Engineer: The surface our binder covers is a patch of small and hydrophobic residues edged with arginines, on a DUF1697 domain-containing protein from Alphaproteobacteria.

The target sequence is: MTTYVALLYSVVLPLGRRLAMAELRAMAQGLGLHDPRTVGATGNLTFDSDKASISELEENLEAAFNVRFGKHVAIIVRNADAWRRLLRANPFRAEATADPQRVAVRVMRSPIPKGGENALARYISDERIAVAGGDLWIHFTGDPARSRLLSALGAGRLKGVGTLRNTNTLRRIGDAVTSARSSRADQK

The starting design, a 65-residue minibinder, is: SNLTGPEKVDELEQFYQEGSEIYKKHPELREKIIAAFESLASKLGYPPDVKKFAVEVFKEELAKQ

Predicted complex (target, then binder):
């Protein structure tokens, strides 16, 4: 039994309705996933499952989401060990400690190829970026709502499927993963 | 809350992924896809100058298809 993290690409449903996290947990229960939990309201799901491939979990979750909610949403899955590697890879740890909402990662389904982040260079103003562990890390010093870098990401400038989270959310997900593993160890 | 910026970016990119497939298959819908992207950016609350910039990048990325 392994703990997994699933990150939804969107929580905005048709007609602009926001997905309730209780509905997401119910979908996971309907798939037979064990102990589904959500972290925050941005589509962060943890669950336990017997050995299954990451791609099978992504496909099953995406299909169930589409059936239940009438919209296809990309869902990126990492196991607990991969999640810890993500957290350790953070090249902006000092900045994240000072203000965890000022550091974000675009969690990638597939690693960014070497030099792939160069596509974003002309859109940087006051942000700092780095690829670490195949994921794109961003440190913000200005207003993200006016960021040309974020606008370029939204417009498809960086190839590959990825979703953004700030490091406060990443830490909270990490805590949930650790708590789930401790609970299993205590039970047997 | 960490939800405003990242969620908006992901919504736009989901539209790009779907729109790029339609753009490849249906050249006659190109202008409608661009208008729909702009409408989505407006609904998400992007300021006019940021929206204009995002639309220009979106057009560039579609043209590479």
């Amino acid at each position: 039994m392994t703990t997994y993290v699933a990150l939804l690409y969107s929580v905005v449903l048709p007609l602009g309705r926001r997905l309730a996290m209780a509905e997401l947990r119910a979908m996971a229960q309907g798939l037979g996933l064990h102990d589904p939990r959500t972290v925050g309201a941005t589509g962060n799901l943890t669950f336990d499952s017997d050995k299954a491939s990451i791609s099978e979990l992504e496909e099953n979750l995406e299909a169930a989401f589409n059936v239940r909610f009438g919209k296809h949403v990309a869902i990126i899955v990492r196991n607990a060990d991969a999640w810890r590697r993500l957290l350790r890879a953070n090249p902006f740890r000092a900045e994240a400690t000072a203000d965890p909402q000022r550091v974000a990662v675009r969690v990638m389904r597939s690693p960014i190829p070497k030099g792939g982040e160069n596509a974003l260079a002309r859109y940087i103003s006051d942000e700092r970026i780095a690829v670490a562990g195949g994921d794109l890390w961003i440190h913000f010093t200005g207003d993200p709502a006016r960021s040309r870098l974020l606008s370029a990401l939204g417009a498809g400038r960086l190839k590959g499927v990825g979703t953004l989270r700030n490091t406060n959310t990443l830490r909270r997900i990490g805590d949930a993963v650790t708590s789930a593993r401790s609970s299993r160890a205590d039970q047997k | 809350s960490n939800l405003t910026g990242p969620e908006k970016v992901d919504e736009l990119e989901q539209f790009y992924q779907e729109g790029s497939e339609i753009y490849k298959k249906h050249p006659e819908l190109r202008e409608k896809i661009i208008a729909a992207f702009e409408s989505l950016a407006s609904k998400l609350g992007y300021p006019p100058d940021v929206k204009k910039f995002a639309v220009e990048v979106f057009k560039e990325e579609l043209a590479k298809q």

How do they meet?

Analyst: All structures and outcomes here are computed, and none is confirmed by experiment. Binder helix 1 lays V9 against target L150, L153 and L164, while its E7, D10 and E13 pair with target R18, R165 and R106. Helix 3 covers target Y123, A152 and A155 and adds further salt bridges.

Engineer: What does D10F+E13N+D49Q do?

Analyst: It is predicted to be strongly deleterious. Binder D10, E13 and D49 originally pair with target R165, R106 and R146, and the mutant cannot be placed reliably. Removing these acids probably spoils the charge match, though their individual effects are unresolved.

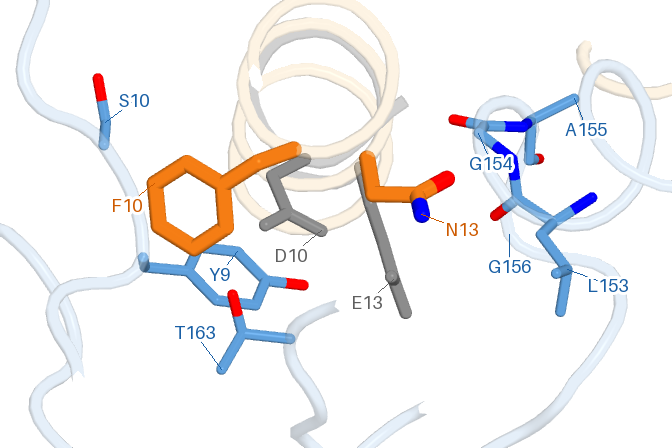
E13N and D10F are overlaid on the earlier pose near target Y9, G154 and T163, with old side chains gray, new ones orange and target residues blue. The close-ups each come from a single predicted structure, whose polar contacts are dashed; a bond that most other predictions lack is treated as absent in the text.

Engineer: And E13D alone?

Analyst: The modelled interface improves, making this the best design so far. The shorter acid keeps the hydrogen bonds to target Y9 and G154 and the salt bridge to R106, while binder E61 loses its pairing with target K159. These contacts do not explain the gain.

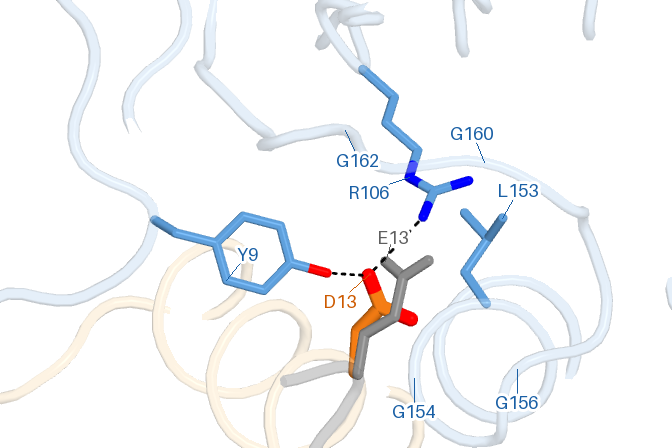
E13D is shown with target Y9, R106 and G154.

Engineer: What about P47V, in the loop before helix 3?

Analyst: The calculation strongly disfavors it. Binder P47 only grazes target A145 and R146, yet with valine no dependable binding arrangement emerges. Proline restricts the backbone, so loop shape may be involved, but the contacts give no clear cause.

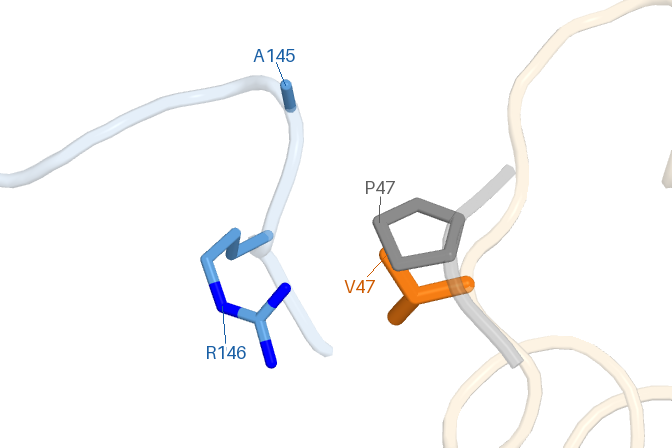
P47V is overlaid on the earlier pose beside target A145 and R146.

Engineer: How does Y46Q+D49V+E60F fare?

Analyst: It underperforms badly in silico. Binder D49 and E60 give up their salt bridges to target R146 and R122, none of the new residues makes lasting contact, and the binder sits differently. Those acids may help orient helix 3.

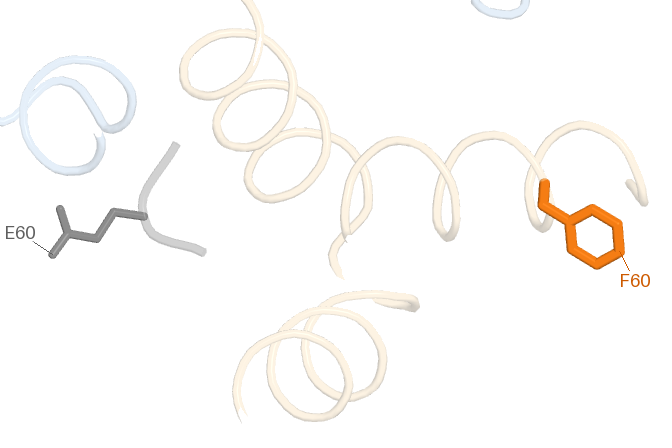
E60F is shown with the old binder overlaid on the new pose, with no target residue near enough to draw.

Engineer: What happens with G5W+G19Q+V57I?

Analyst: This mutant is predicted to be beneficial, and all three substitutions carry forward. Binder I57 meets target Y123, A152 and A155 as valine does, with an extra carbon to bury. Positions 5 and 19 make no persistent contact here, although replacing glycines could stabilize helix 1. No single substitution can take the credit.

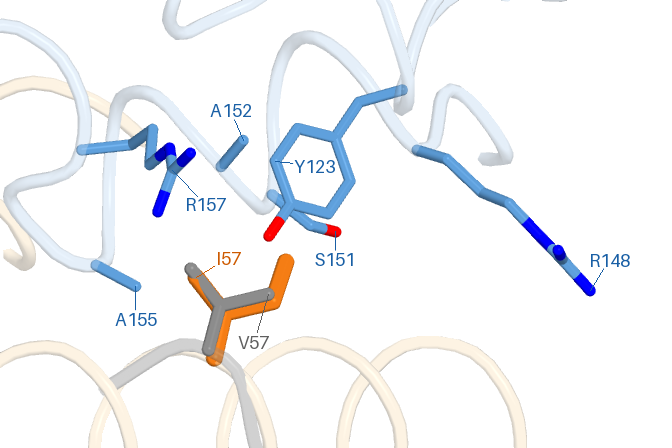
V57I is shown with target Y123, A152 and A155.

Engineer: And F53E, on helix 3?

Analyst: It is predicted to be neutral and is not kept. Phenylalanine rests against target Y123, R148 and S151, whereas glutamate engages only R148, adding a salt bridge. Binder Y16 also gains a hydrogen bond to target K159. The polar gains plausibly offset the lost aromatic contact.

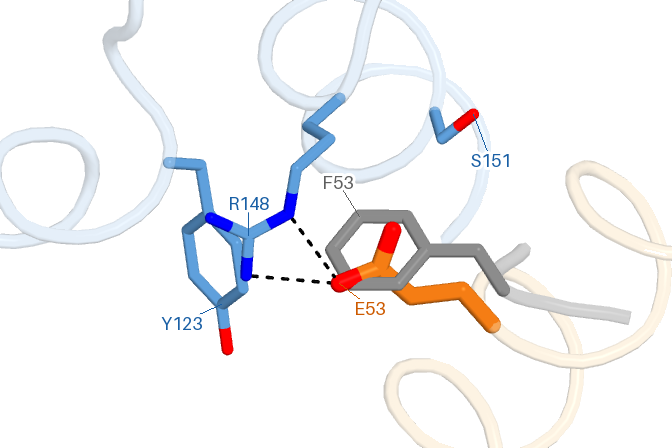
F53E is shown with target Y123, R148 and S151.

Engineer: What about P6E, early in helix 1?

Analyst: The modelled interface holds level, so the best design so far stands. Glutamate preserves the contact with target L164 and adds a hydrogen bond to N166, without evident benefit.

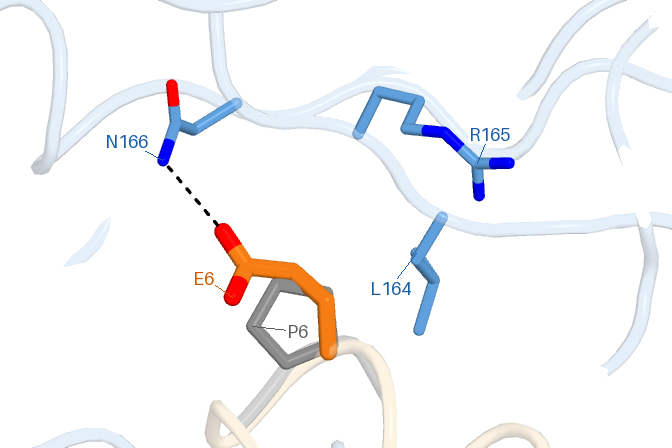
P6E is shown with target L164, R165 and N166.

Engineer: Suppose the mutant is P6E+F53E+A54L?

Analyst: It outperforms in silico and becomes the best design so far. Binder E6 and E53 again engage target N166 and R148, and L54 settles against target S151, which alanine hardly reaches. Binder E11 gains a salt bridge to target K71, while binder V9 loses target L150. Since each glutamate is neutral alone, leucine may supply the gain, but the substitutions could also act together.

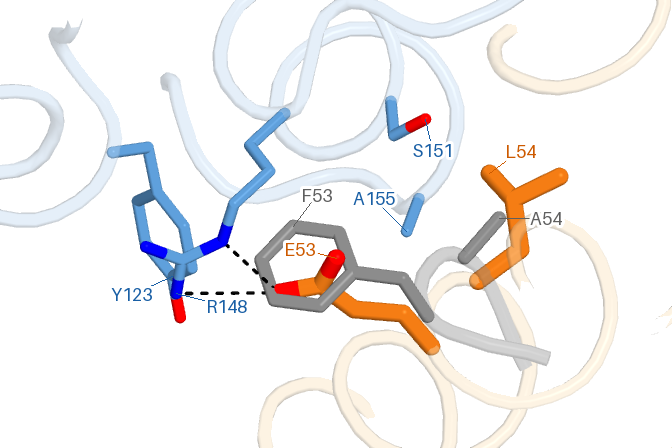
F53E and A54L are shown with target R148, S151 and A155.

Engineer: What comes of Y16F+E18D+I57N?

Analyst: The modelled interface deteriorates. Binder N57 hydrogen-bonds to target Y123 but abandons A152 and A155. Binder F16 and F37 also lose target A155, while position 18 still only skims target H72. Uncovering those alanines is a likely cost, since asparagine is a poor partner for methyl groups.

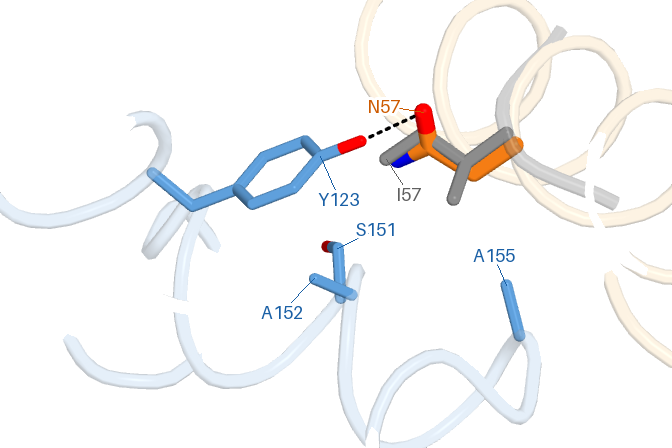
I57N is shown with target Y123, A152 and A155.

Engineer: And D13H?

Analyst: The calculation has no clear preference, so aspartate stays. Histidine retains the hydrogen bonds to target Y9 and G154 and lies against R106 without a salt bridge. Negative charge therefore seems dispensable here.

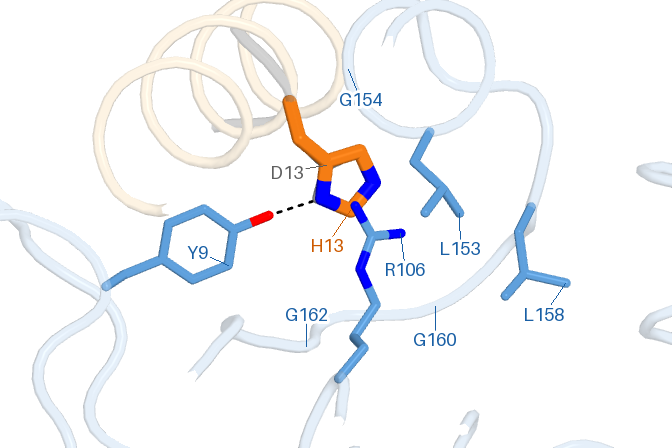
D13H is shown with target Y9, R106 and G154.

Engineer: How about W5P+D13E+I57V?

Analyst: It is disfavored by the calculation. In the best design so far, binder W5 now nestles against target A104, F140, P144 and L150, and proline keeps only P144. Binder E13 retains its polar bonds but fits less closely against target G154, and binder V57 loses target A152. Any of these losses could contribute.

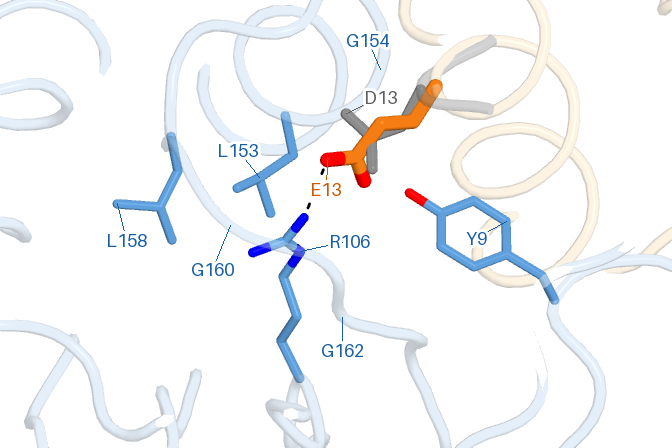
D13E is shown with target Y9, R106 and G154.

Engineer: What does Y23L+A35K+F37Y give?

Analyst: A neutral prediction, so it is set aside. On helix 2, binder Y37 trades phenylalanine's contact with target A155 for a hydrogen bond to the G154 backbone, possibly an even exchange. Binder positions 23 and 35 have no stable target partner before or after.

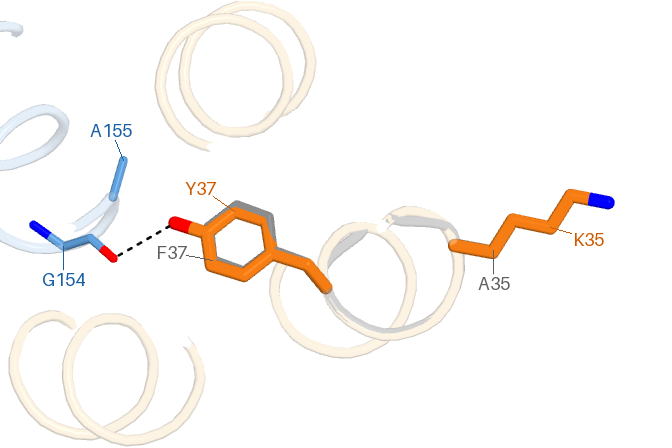
F37Y and A35K are shown with target G154 and A155.

Engineer: And N2D+P47A+L54I?

Analyst: It performs about equally in silico and is not adopted. Binder I54 meets target S151 as leucine does, position 2 still brushes target R18, and binder A47 grazes target R146. Binder Q17 gains a hydrogen bond to the target G160 backbone. Proline thus seems optional at 47, and the earlier trouble may lie in valine's branched shape.

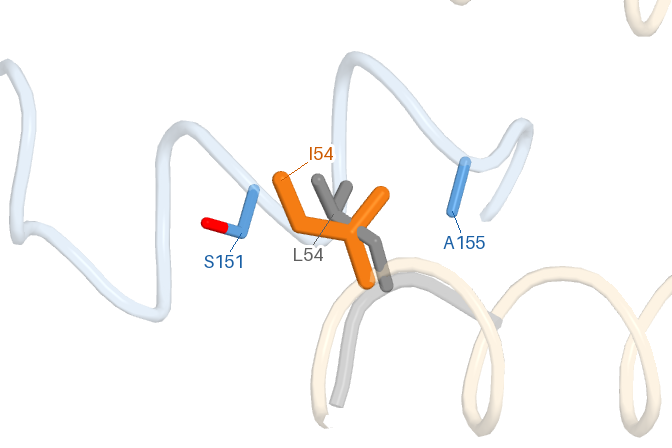
L54I is shown with target S151 and A155.

Engineer: What about F37L+Y46W+F58W?

Analyst: This one is predicted to be deleterious. Binder W46, in the loop, gains a hydrogen bond to target S151, and binder W58 closes onto target A155. However, binder L37 no longer reaches that alanine, and binder E61 loses target G156 and K159. The bulkier rings apparently fail to compensate, or themselves disturb the fit.

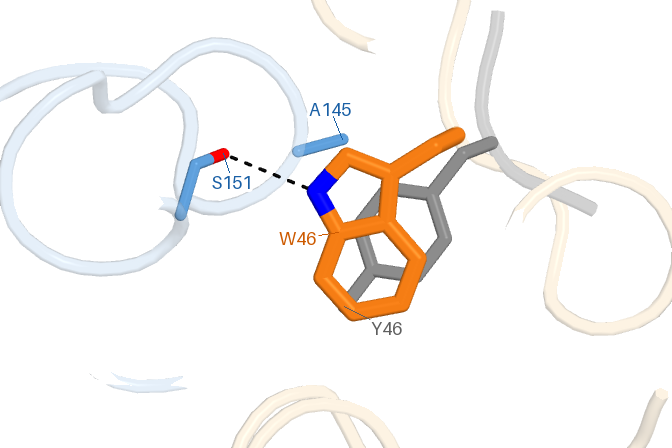
Y46W is shown with target A145 and S151.

Engineer: How does E6Y+V9R+E11Q do?

Analyst: The modelled interface deteriorates sharply. Binder Y6 spreads over target A104, F140 and L150 but loses the hydrogen bond to N166. Binder R9 leaves target L153 and L164 and bonds to the P144 and A145 backbone, and binder Q11 forfeits the links to target S10 and K71. Putting a long cation in a hydrophobic site while removing acids probably suits this basic surface poorly.

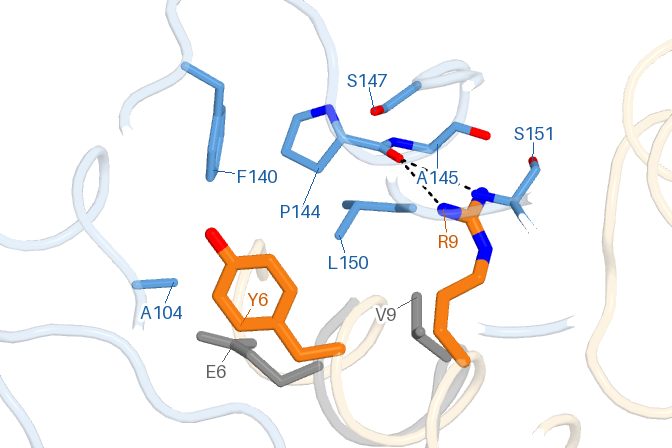
V9R and E6Y are shown with target F140, P144, A145 and L150.

Engineer: And W5P+D13N+A35E?

Analyst: It is predicted to be neutral, leaving the best design so far unchanged. Binder N13 replaces the salt bridge to target R106 with a hydrogen bond and adds another to the L153 backbone. Binder P5 touches only target P144 and A145, and binder E35 stays clear. Unless the other substitutions mask a cost, tryptophan's broad contact matters less than it appears to.

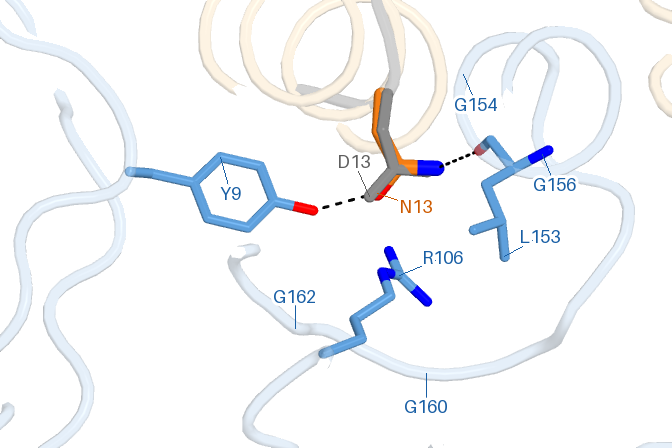
D13N is shown with target Y9, R106, L153 and G154.

Engineer: Which design is best overall?

Analyst: The one carrying G5W+P6E+E13D+G19Q+F53E+A54L+V57I, which far outperforms the start in silico and has a confidently predicted interface.

Its sequence is: SNLTWEEKVDELDQFYQEQSEIYKKHPELREKIIAAFESLASKLGYPPDVKKELVEIFKEELAKQ

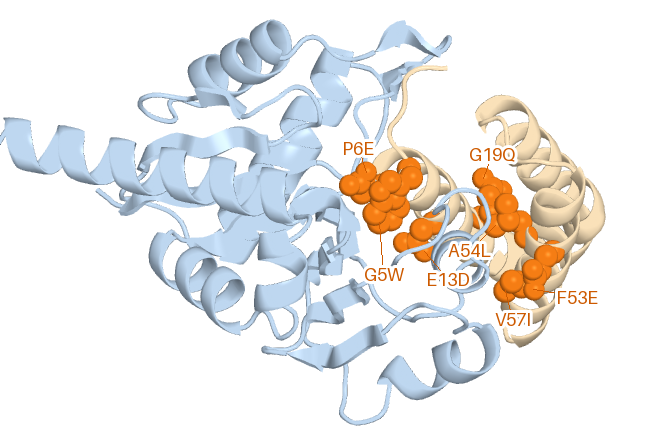
The final complex is shown with the target pale blue, the binder pale orange and side chains differing from the start as orange spheres.

Engineer: So what does this target want from a binder?

Analyst: The predictions favor hydrophobic contacts surrounded by acids. On helix 1, that means a compact nonpolar residue at 9 against target L153 and L164, and acids at 10 and 11 facing target R165 and K71. Binder position 13 suits a hydrogen-bonding partner for target Y9: aspartate is favored over glutamate, while histidine and, in combination, asparagine are tolerated.

On helix 3, they favor acids at 49 and 60 for target R146 and R122, leucine or isoleucine at 54 against target S151, and isoleucine at 57 over target Y123, A152 and A155. Binder position 53 accepts phenylalanine or glutamate, and an aromatic ring appears to suit 37 on helix 2.

They disfavor stripping several acids at once, valine at 47, and combinations with arginine at 9 or asparagine at 57. Most of these preferences are inferred from grouped substitutions, so they are firmer as a pattern than at any single position.